# Antibody edits against an HNH endonuclease

The target is an HNH endonuclease from Hyphomicrobiales: MPGTFRPKGAPSRKEQNREADDRRGSASKRGYNHRWSKARDTHLRRSPICIGCEAIGRTQAATVVDHVDPHHGDSAKFWDTSMWQSCCKWHHDSVKQQLEAMYAAGRIPLSELWLNSETAQRIATGLLG

The starting antibody Fv, numbered sequentially along each chain: VH: QVQLQESGPGLVKPSETLSLTCTVSGFGGERIFYHWVRQAPGKGLEWLGVINIYGNSNYNTPFTSRLTISVDTSKNQFSLKLSSVTAADTAVYYCARSYNSVFEHWGQGTLVTVSS VL: EIVLTQSPDFQSVTPKEKVTITCRASQSVSYLLHWYQQKPDQSPKLLIKHAFQLESGIPSRFSGSGSGTDFTLTINSLEAEDAATYYCQQVRQDPRTFGQGTKLEIK

Folding the sequences together gives this model.
């Protein structure tokens, strides 16, 4: 599952109805996972093409909903749908990671974390060739 | 309202370069891309390539050595040059505009005949 | 390259009939498939986007279904103005490709 995020409050990979799980806590985790799953699928239906690939003249199905602004467990950032972008795994793993490193270093502004930004396009075309 | 219109010579001699321009009202926009598509007489639609407003382009494989798509944002235009044409390049040429992968707006098309 | 094969190539139809046109992809395109209508001497016109989404302004007698490799365009209660050639298009991957077309004529 490309682009799997683990926001604050989201179940970990080892989340689950453990034998000792609080019934109320388990129901809350199932509701959260369902909400994310539905929202992700809705976004991918509305924006089904990797916006990074599209920006460089290519068409490729998106399989990831990426958070433009790294949320670091902040629920308000996580659910800000205006900052969601559809992408393929390659853009997520190759281009977005470089953008985030540059952003963390103060070398680019938040607006360049979009996969269709000029910086993203230059990284992608440079990597491809 | 978005409108596209193809222009250029309707007759091109073999081995020469086919050159067309598409003029677009409402040029640009987020996730907006410009395409050339052609249709040989009595045949189906063939995608030739795409360009964005930054000049990034991608071409259908058979055309990569002969096709150039260019954009001039100051004139709200994008263009096609297809070199070394033969009779097989005779077709109606359409320009089109896409949003979110969907070709929502098409030009009227222009017939280009390759003949001696 | 993903090849789209439409069926039938040609069909002579009577008004008010239900018409079904199929598009089969050589490999999965998910739901990244669009349908266009082209009348004689006209440019293509978008009908259905993303397999099943009816474009604004298109009559509700048109519908699309399918995903993966098998797709269907349906015209419920055909109108005479629906005589045209219909094309499917995939945008799952490059090169973007069209089906060979299905021509509908009115008897």
């Amino acid at each position: 599952m490309p682009g799997t995020f683990r926001p604050k409050g989201a179940p970990s990979r080892k989340e689950q109805n453990r034998e000792a799980d609080d019934r109320r806590g388990s129901a809350s985790k199932r509701g959260y996972n369902h909400r994310w799953s539905k929202a992700r699928d809705t976004h991918l239906r509305r924006s089904p093409i990797c916006i990074g690939c599209e920006a460089i003249g290519r068409t490729q199905a998106a399989t990831v909903v990426d958070h433009v602004d790294p949320h670091h467990g902040d629920s308000a950032k996580f659910w800000d749908t205006s900052m969601w972008q559809s992408c393929c795994k390659w853009h997520h793993d190759s281009v977005k990671q470089q953008l985030e490193a540059m952003y963390a270093a103060g070398r680019i502004p938040l607006s360049e974390l979009w996969l269709n930004s000029e910086t993203a396009q230059r990284i992608a075309t440079g990597l491809l060739g | 309202q978005v409108q596209l219109q193809e222009s250029g010579p309707g007759l091109v001699k073999p081995s020469e370069t086919l050159s067309l321009t598409c003029t677009v009202s409402g040029f640009g926009g987020e996730r907006i891309f410009y395409h050339w598509v052609r249709q040989a007489p009595g045949k189906g639609l063939e995608w030739l390539g795409v360009i964005n407003i930054y000049g990034n382009s991608n071409y259908n494989t058979p055309f990569t050595s002969r096709l150039t798509i260019s954009v001039d944002t100051s004139k709200n235009q994008f263009s096609l040059k297809l070199s070394s044409v033969t009779a097989a390049d005779t077709a109606v040429y359409y320009c089109a505009r896409s949003y979110n992968s969907v070709f929502e707006h098409w030009g009227q098309g222009t017939l280009v005949t390759v003949s001696s | 390259e993903i090849v789209l094969t439409q069926s039938p190539d040609f069909q002579s139809v009577t008004p008010k009939e239900k018409v079904t046109i199929t598009c089969r992809a050589s490999q999965s395109v998910s739901y990244l498939l669009h349908w266009y209508q082209q009348k004689p001497d006209q440019s293509p016109k978008l009908l259905i986007k993303h397999a099943f989404q009816l474009e604004s302004g298109i009559p509700s007698r048109f519908s699309g279904s399918g995903s993966g490799t098998d797709f269907t365009l349906t015209i419920n209660s055909l109108e005479a103005e629906d005589a045209a050639t219909y094309y499917c298009q995939q945008v799952r991957q490059d090169p973007r490709t069209f089906g060979q077309g299905t021509k509908l004529e009115i008897k």

All structures and outcomes here are computed predictions, untested by experiment.

## 1. Heavy N52F / light R92W

Heavy N52 hydrogen-bonds to the backbone of target A55, while light R92 rests against target A61 and pairs with it backbone to backbone. What happens when both become aromatic?

Result: This mutant is expected to be a far weaker binder than the starting design, which remains the baseline. It has no reliable pose. The missing amide or either ring's bulk could be responsible.

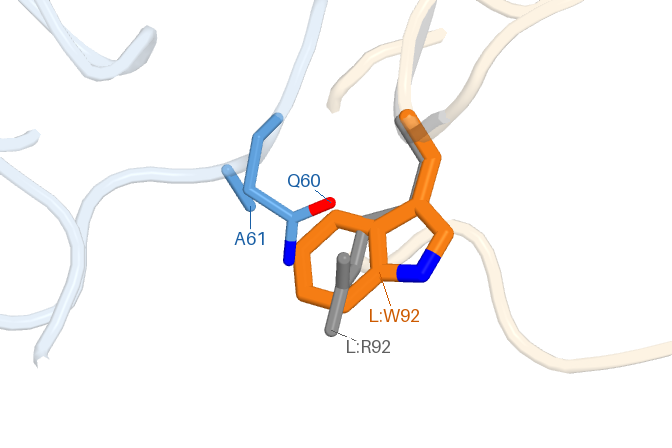
Light R92W overlaid on the baseline pose near target Q60 and A61, with the old side chain gray, the new one orange and target residues blue. Here and below, any dashes link polar atoms that lie close in one sampled model; the discussion ignores those that don't recur across predictions.

## 2. Heavy Y54N/N56F

Heavy Y54 grazes target Q121, while heavy N56 hydrogen-bonds to it and lies against target I56. What if ring and amide change places?

Result: A much weaker binder is expected, with uncertain placement. Phenylalanine cannot supply the side-chain bond to target Q121, though losing the tyrosine may also matter.

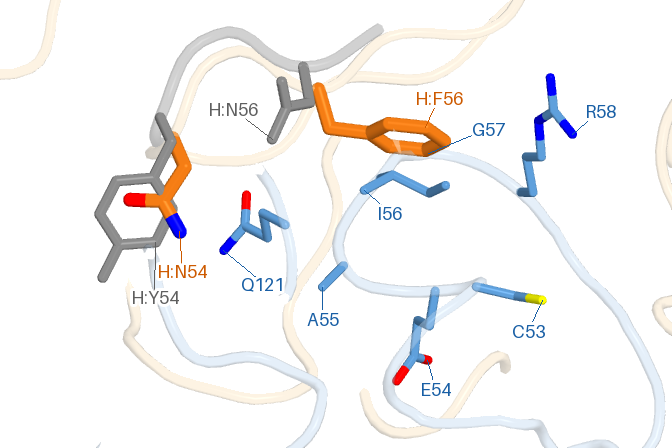
Heavy Y54N/N56F overlaid on the baseline pose near target A55, I56 and Q121.

## 3. Light R96Y

Light R96 hydrogen-bonds to the backbone of target G57 and leans on target T59. How does tyrosine fare?

Result: The prediction is a far weaker binder that settles into no clear position. A broad, rigid ring may fit poorly against this target loop.

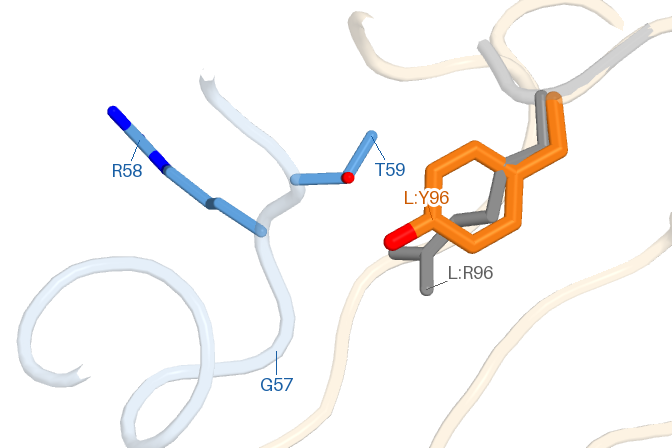
Light R96Y overlaid on the baseline pose near target G57, R58 and T59.

## 4. Light Y31L

Light Y31 lies against target R45 and P48 and hydrogen-bonds to the backbone of target L44 and R45. What does leucine do here?

Result: The mutant is expected to be a weaker binder. Leucine keeps no consistent contact, probably because it lacks tyrosine's reach and hydroxyl.

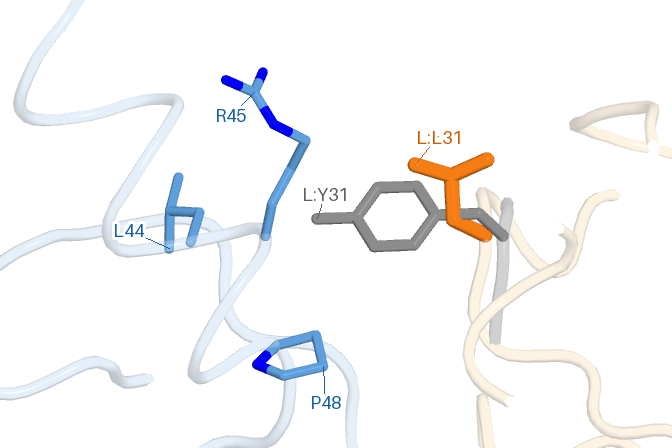
Light Y31L beside target L44, R45 and P48.

## 5. Heavy E30Y

Heavy E30 only brushes target N116. What comes of placing tyrosine there?

Result: Tyrosine is expected to make a much weaker binder, with no dependable pose. There is little contact to lose, so the ring may crowd the site or disturb its own loop.

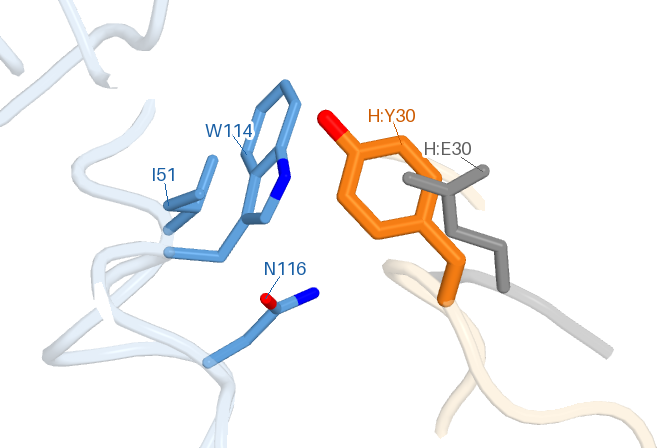
Heavy E30Y near target I51, W114 and N116.

## 6. Heavy R31D/N100P

Heavy R31 forms a salt bridge with target E54, hydrogen-bonds to target S47 and touches target I51. Heavy N100 bonds to the backbone of target R46. How do aspartate and proline compare?

Result: A far weaker binder is predicted, and its position is unresolved. Aspartate may repel target E54, while proline cannot donate a hydrogen bond and may reshape CDR-H3. Their effects cannot be separated.

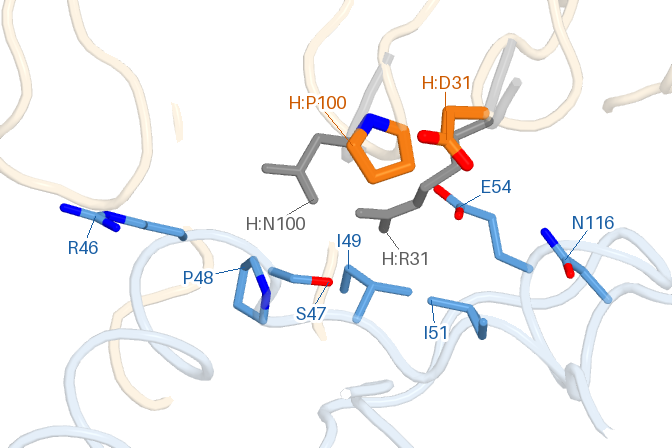
Heavy R31D/N100P overlaid on the baseline pose near target R46, S47, I51 and E54.

## 7. Heavy E30I / light R92H

Heavy E30 skims target N116, and light R92 meets target A61 through packing and a backbone bond. What changes with isoleucine and histidine?

Result: This mutant is expected to be a stronger binder, and both edits enter the baseline. Heavy I30 nestles against target N116, light H92 keeps both contacts with target A61, and light D94 gains a backbone bond with target T59. Heavy R31 lets go of target S47 and I51, and heavy N52 loses its bond to target A55. The new packing and bond may outweigh those losses, but neither edit can be credited alone.

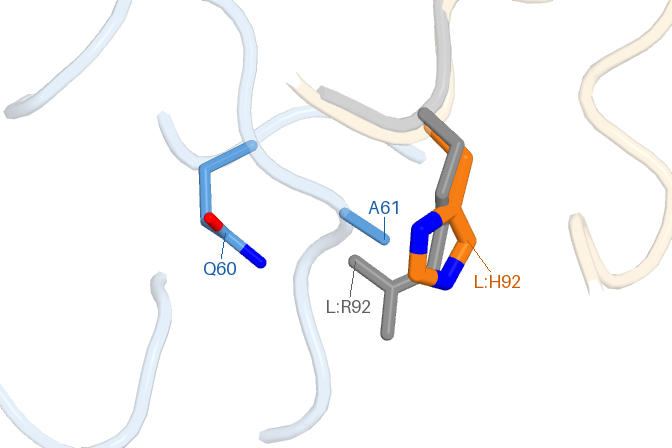
Light R92H beside target Q60 and A61.

## 8. Heavy S101D / light D94S

Heavy S101 sits against target I49. Light D94 touches target T59 and bonds to its backbone through both side chain and main chain. What if serine and aspartate are exchanged?

Result: The expectation is a much weaker binder, without a trustworthy pose. Burying a charge beside nonpolar target I49 could be costly, as could shortening the side chain that reaches target T59.

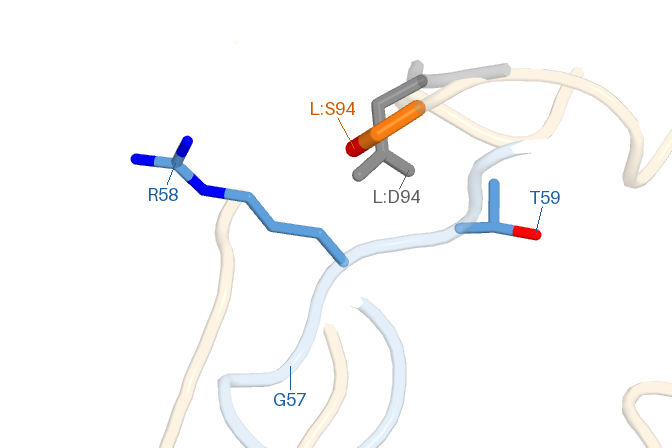
Light D94S overlaid on the baseline pose near target G57, R58 and T59.

## 9. Heavy N100F / light V91L

Heavy N100 hydrogen-bonds to the backbone of target R46, and the backbone of light V91 bonds to target T59. How do larger, nonpolar residues fare?

Result: Together they are expected to give a far weaker binder, which cannot be placed reliably. Loss of the amide or crowding at either site may explain it.

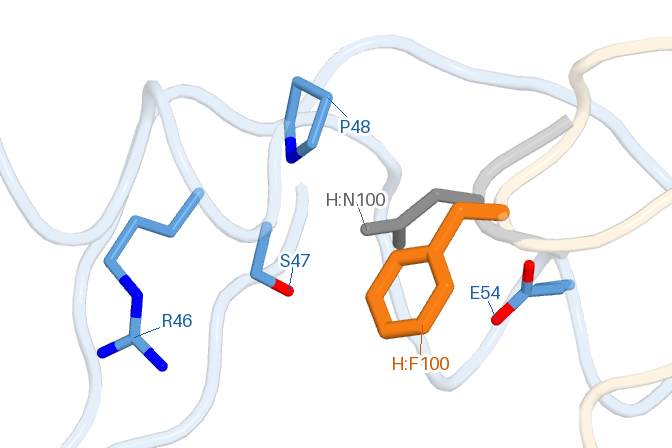
Heavy N100F near target R46, S47, P48 and E54.

## 10. Light F52D

Light F52 rests against target R45. What happens when an acid replaces the ring?

Result: A stronger binder is expected, and the edit joins the baseline. Light D52 forms a salt bridge with target R45, suggesting that an opposite charge suits this arginine better than a ring. Light H50 gains a backbone bond to the same arginine, and heavy N52 recovers its bond to target A55.

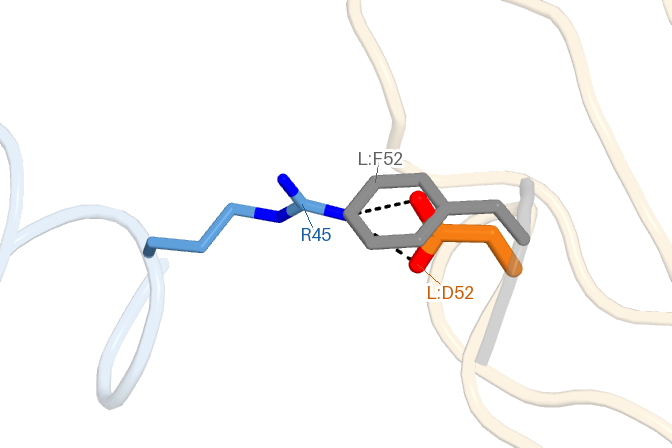
Light F52D beside target R45.

## 11. Heavy S57T

Heavy S57 makes only glancing contact with target I56. Does an extra methyl group matter?

Result: The mutant is expected to bind about as well as the baseline, so serine stays. Threonine's contact is equally marginal.

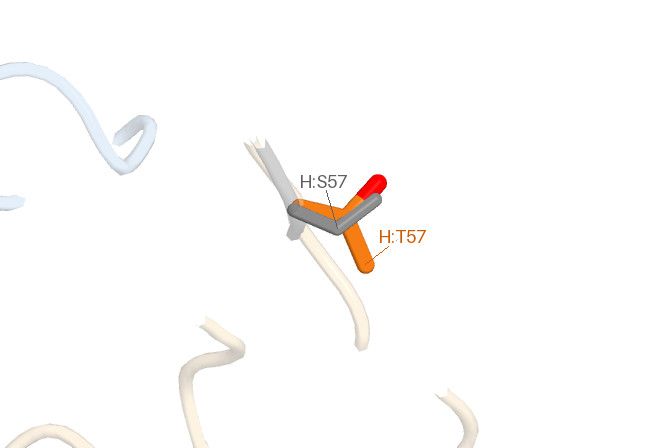
Heavy S57T, with no target residue close enough to draw.

## 12. Heavy S101F

Heavy S101 abuts target I49. How does phenylalanine suit this nonpolar neighbor?

Result: This is expected to be a far weaker binder, with no well-defined pose. Although the chemistry matches, the space probably cannot hold a ring.

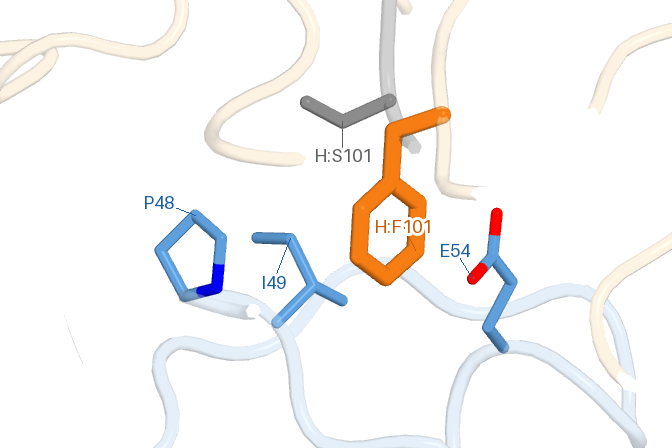
Heavy S101F near target P48, I49 and E54.

## 13. Heavy S57I

Heavy S57 just reaches target I56. What does a branched hydrocarbon do there?

Result: Predicted binding is essentially unchanged, and the baseline stands. Isoleucine also scarcely meets the target, while heavy N52 loses its bond to target A55 at no evident cost.

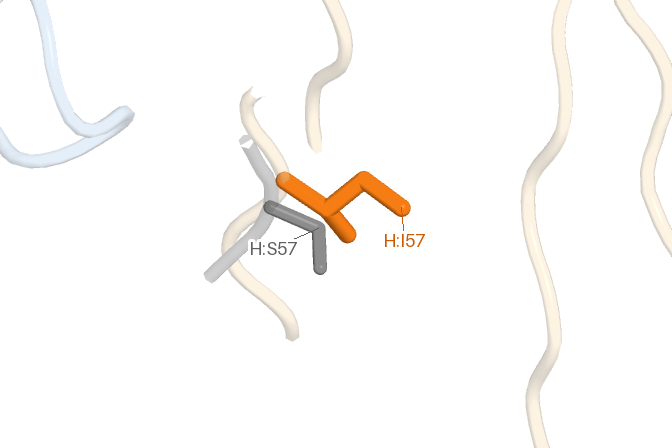
Heavy S57I, with no target residue near enough to show.

## 14. Heavy S57T / light V91F

Heavy S57 grazes target I56, and light V91 bonds through its backbone to target T59. What follows from pairing threonine with phenylalanine?

Result: The pair is expected to yield a much weaker binder of uncertain orientation. Heavy S57T alone is neutral, which points to light V91F. Its ring may push the backbone away from target T59.

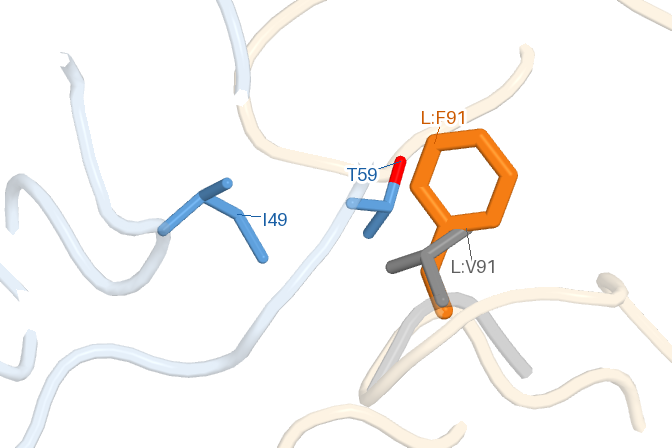
Light V91F near target I49 and T59.

## 15. Light R96L

Light R96 lies against target T59 and hydrogen-bonds to the backbone of target G57. How does leucine compare?

Result: Leucine is expected to make a stronger binder and is kept. It preserves the packing against target T59 without the hydrogen bond. Heavy R31 regains target S47 and I51, and heavy F33 meets target G57 as heavy V50 and N58 lose contact with it. Leucine may fit where tyrosine cannot, letting the interface settle differently.

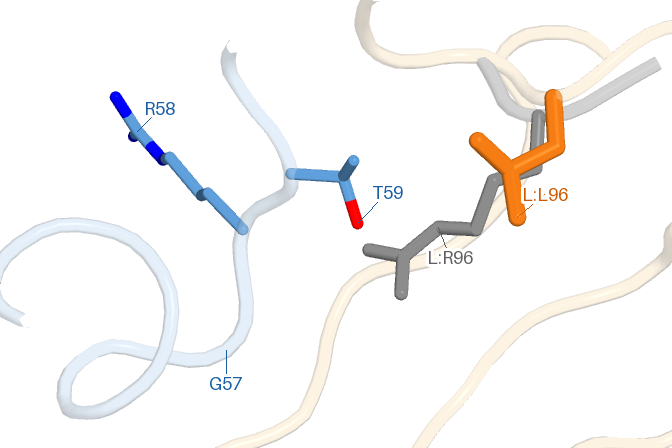
Light R96L beside target G57, R58 and T59.

## Which design ranks highest?

The design carrying heavy E30I and light F52D/R92H/R96L is expected to be a far stronger binder than the start, and its interface is modelled with confidence.

Its sequence: VH: QVQLQESGPGLVKPSETLSLTCTVSGFGGIRIFYHWVRQAPGKGLEWLGVINIYGNSNYNTPFTSRLTISVDTSKNQFSLKLSSVTAADTAVYYCARSYNSVFEHWGQGTLVTVSS VL: EIVLTQSPDFQSVTPKEKVTITCRASQSVSYLLHWYQQKPDQSPKLLIKHADQLESGIPSRFSGSGSGTDFTLTINSLEAEDAATYYCQQVHQDPLTFGQGTKLEIK

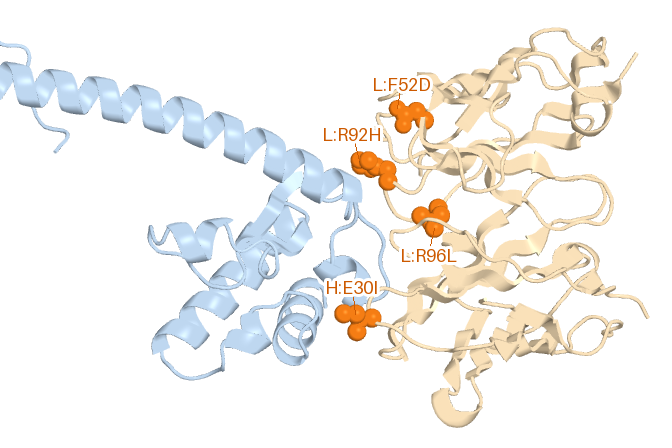
The whole final complex, with the target pale blue, the binder pale orange and side chains that differ from the start as orange spheres.

## What does this target want from a binder?

The predictions favor hydrogen bonds to the target's exposed backbone, supported by close packing. In the heavy chain, the polar side chains of N52, Y54, N56 and N100 reach the backbone of target E54, A55, N116 and R46. Heavy R31 supplies a positive charge for target E54, heavy F33 lays a ring against target E54, G57 and R58, and small heavy S101 fits beside target I49.

In the light chain, they favor tyrosine at 31 over target R45 and P48, leucine at 96 against target T59, and aspartate at 52, although its salt bridge to target R45 is not among the final design's main contacts. Light L32, H92 and D94 hold target P48, A61 and T59. Heavy I30 and light H92 are supported only as a pair, while heavy 57 tolerates serine, threonine or isoleucine.

The predictions disfavor the aromatic residues tried at heavy 30, heavy 101, light 96 and probably light 91. Less certainly, paired edits argue against acids at heavy 31 or 101, and against trading the bonding asparagines for phenylalanine.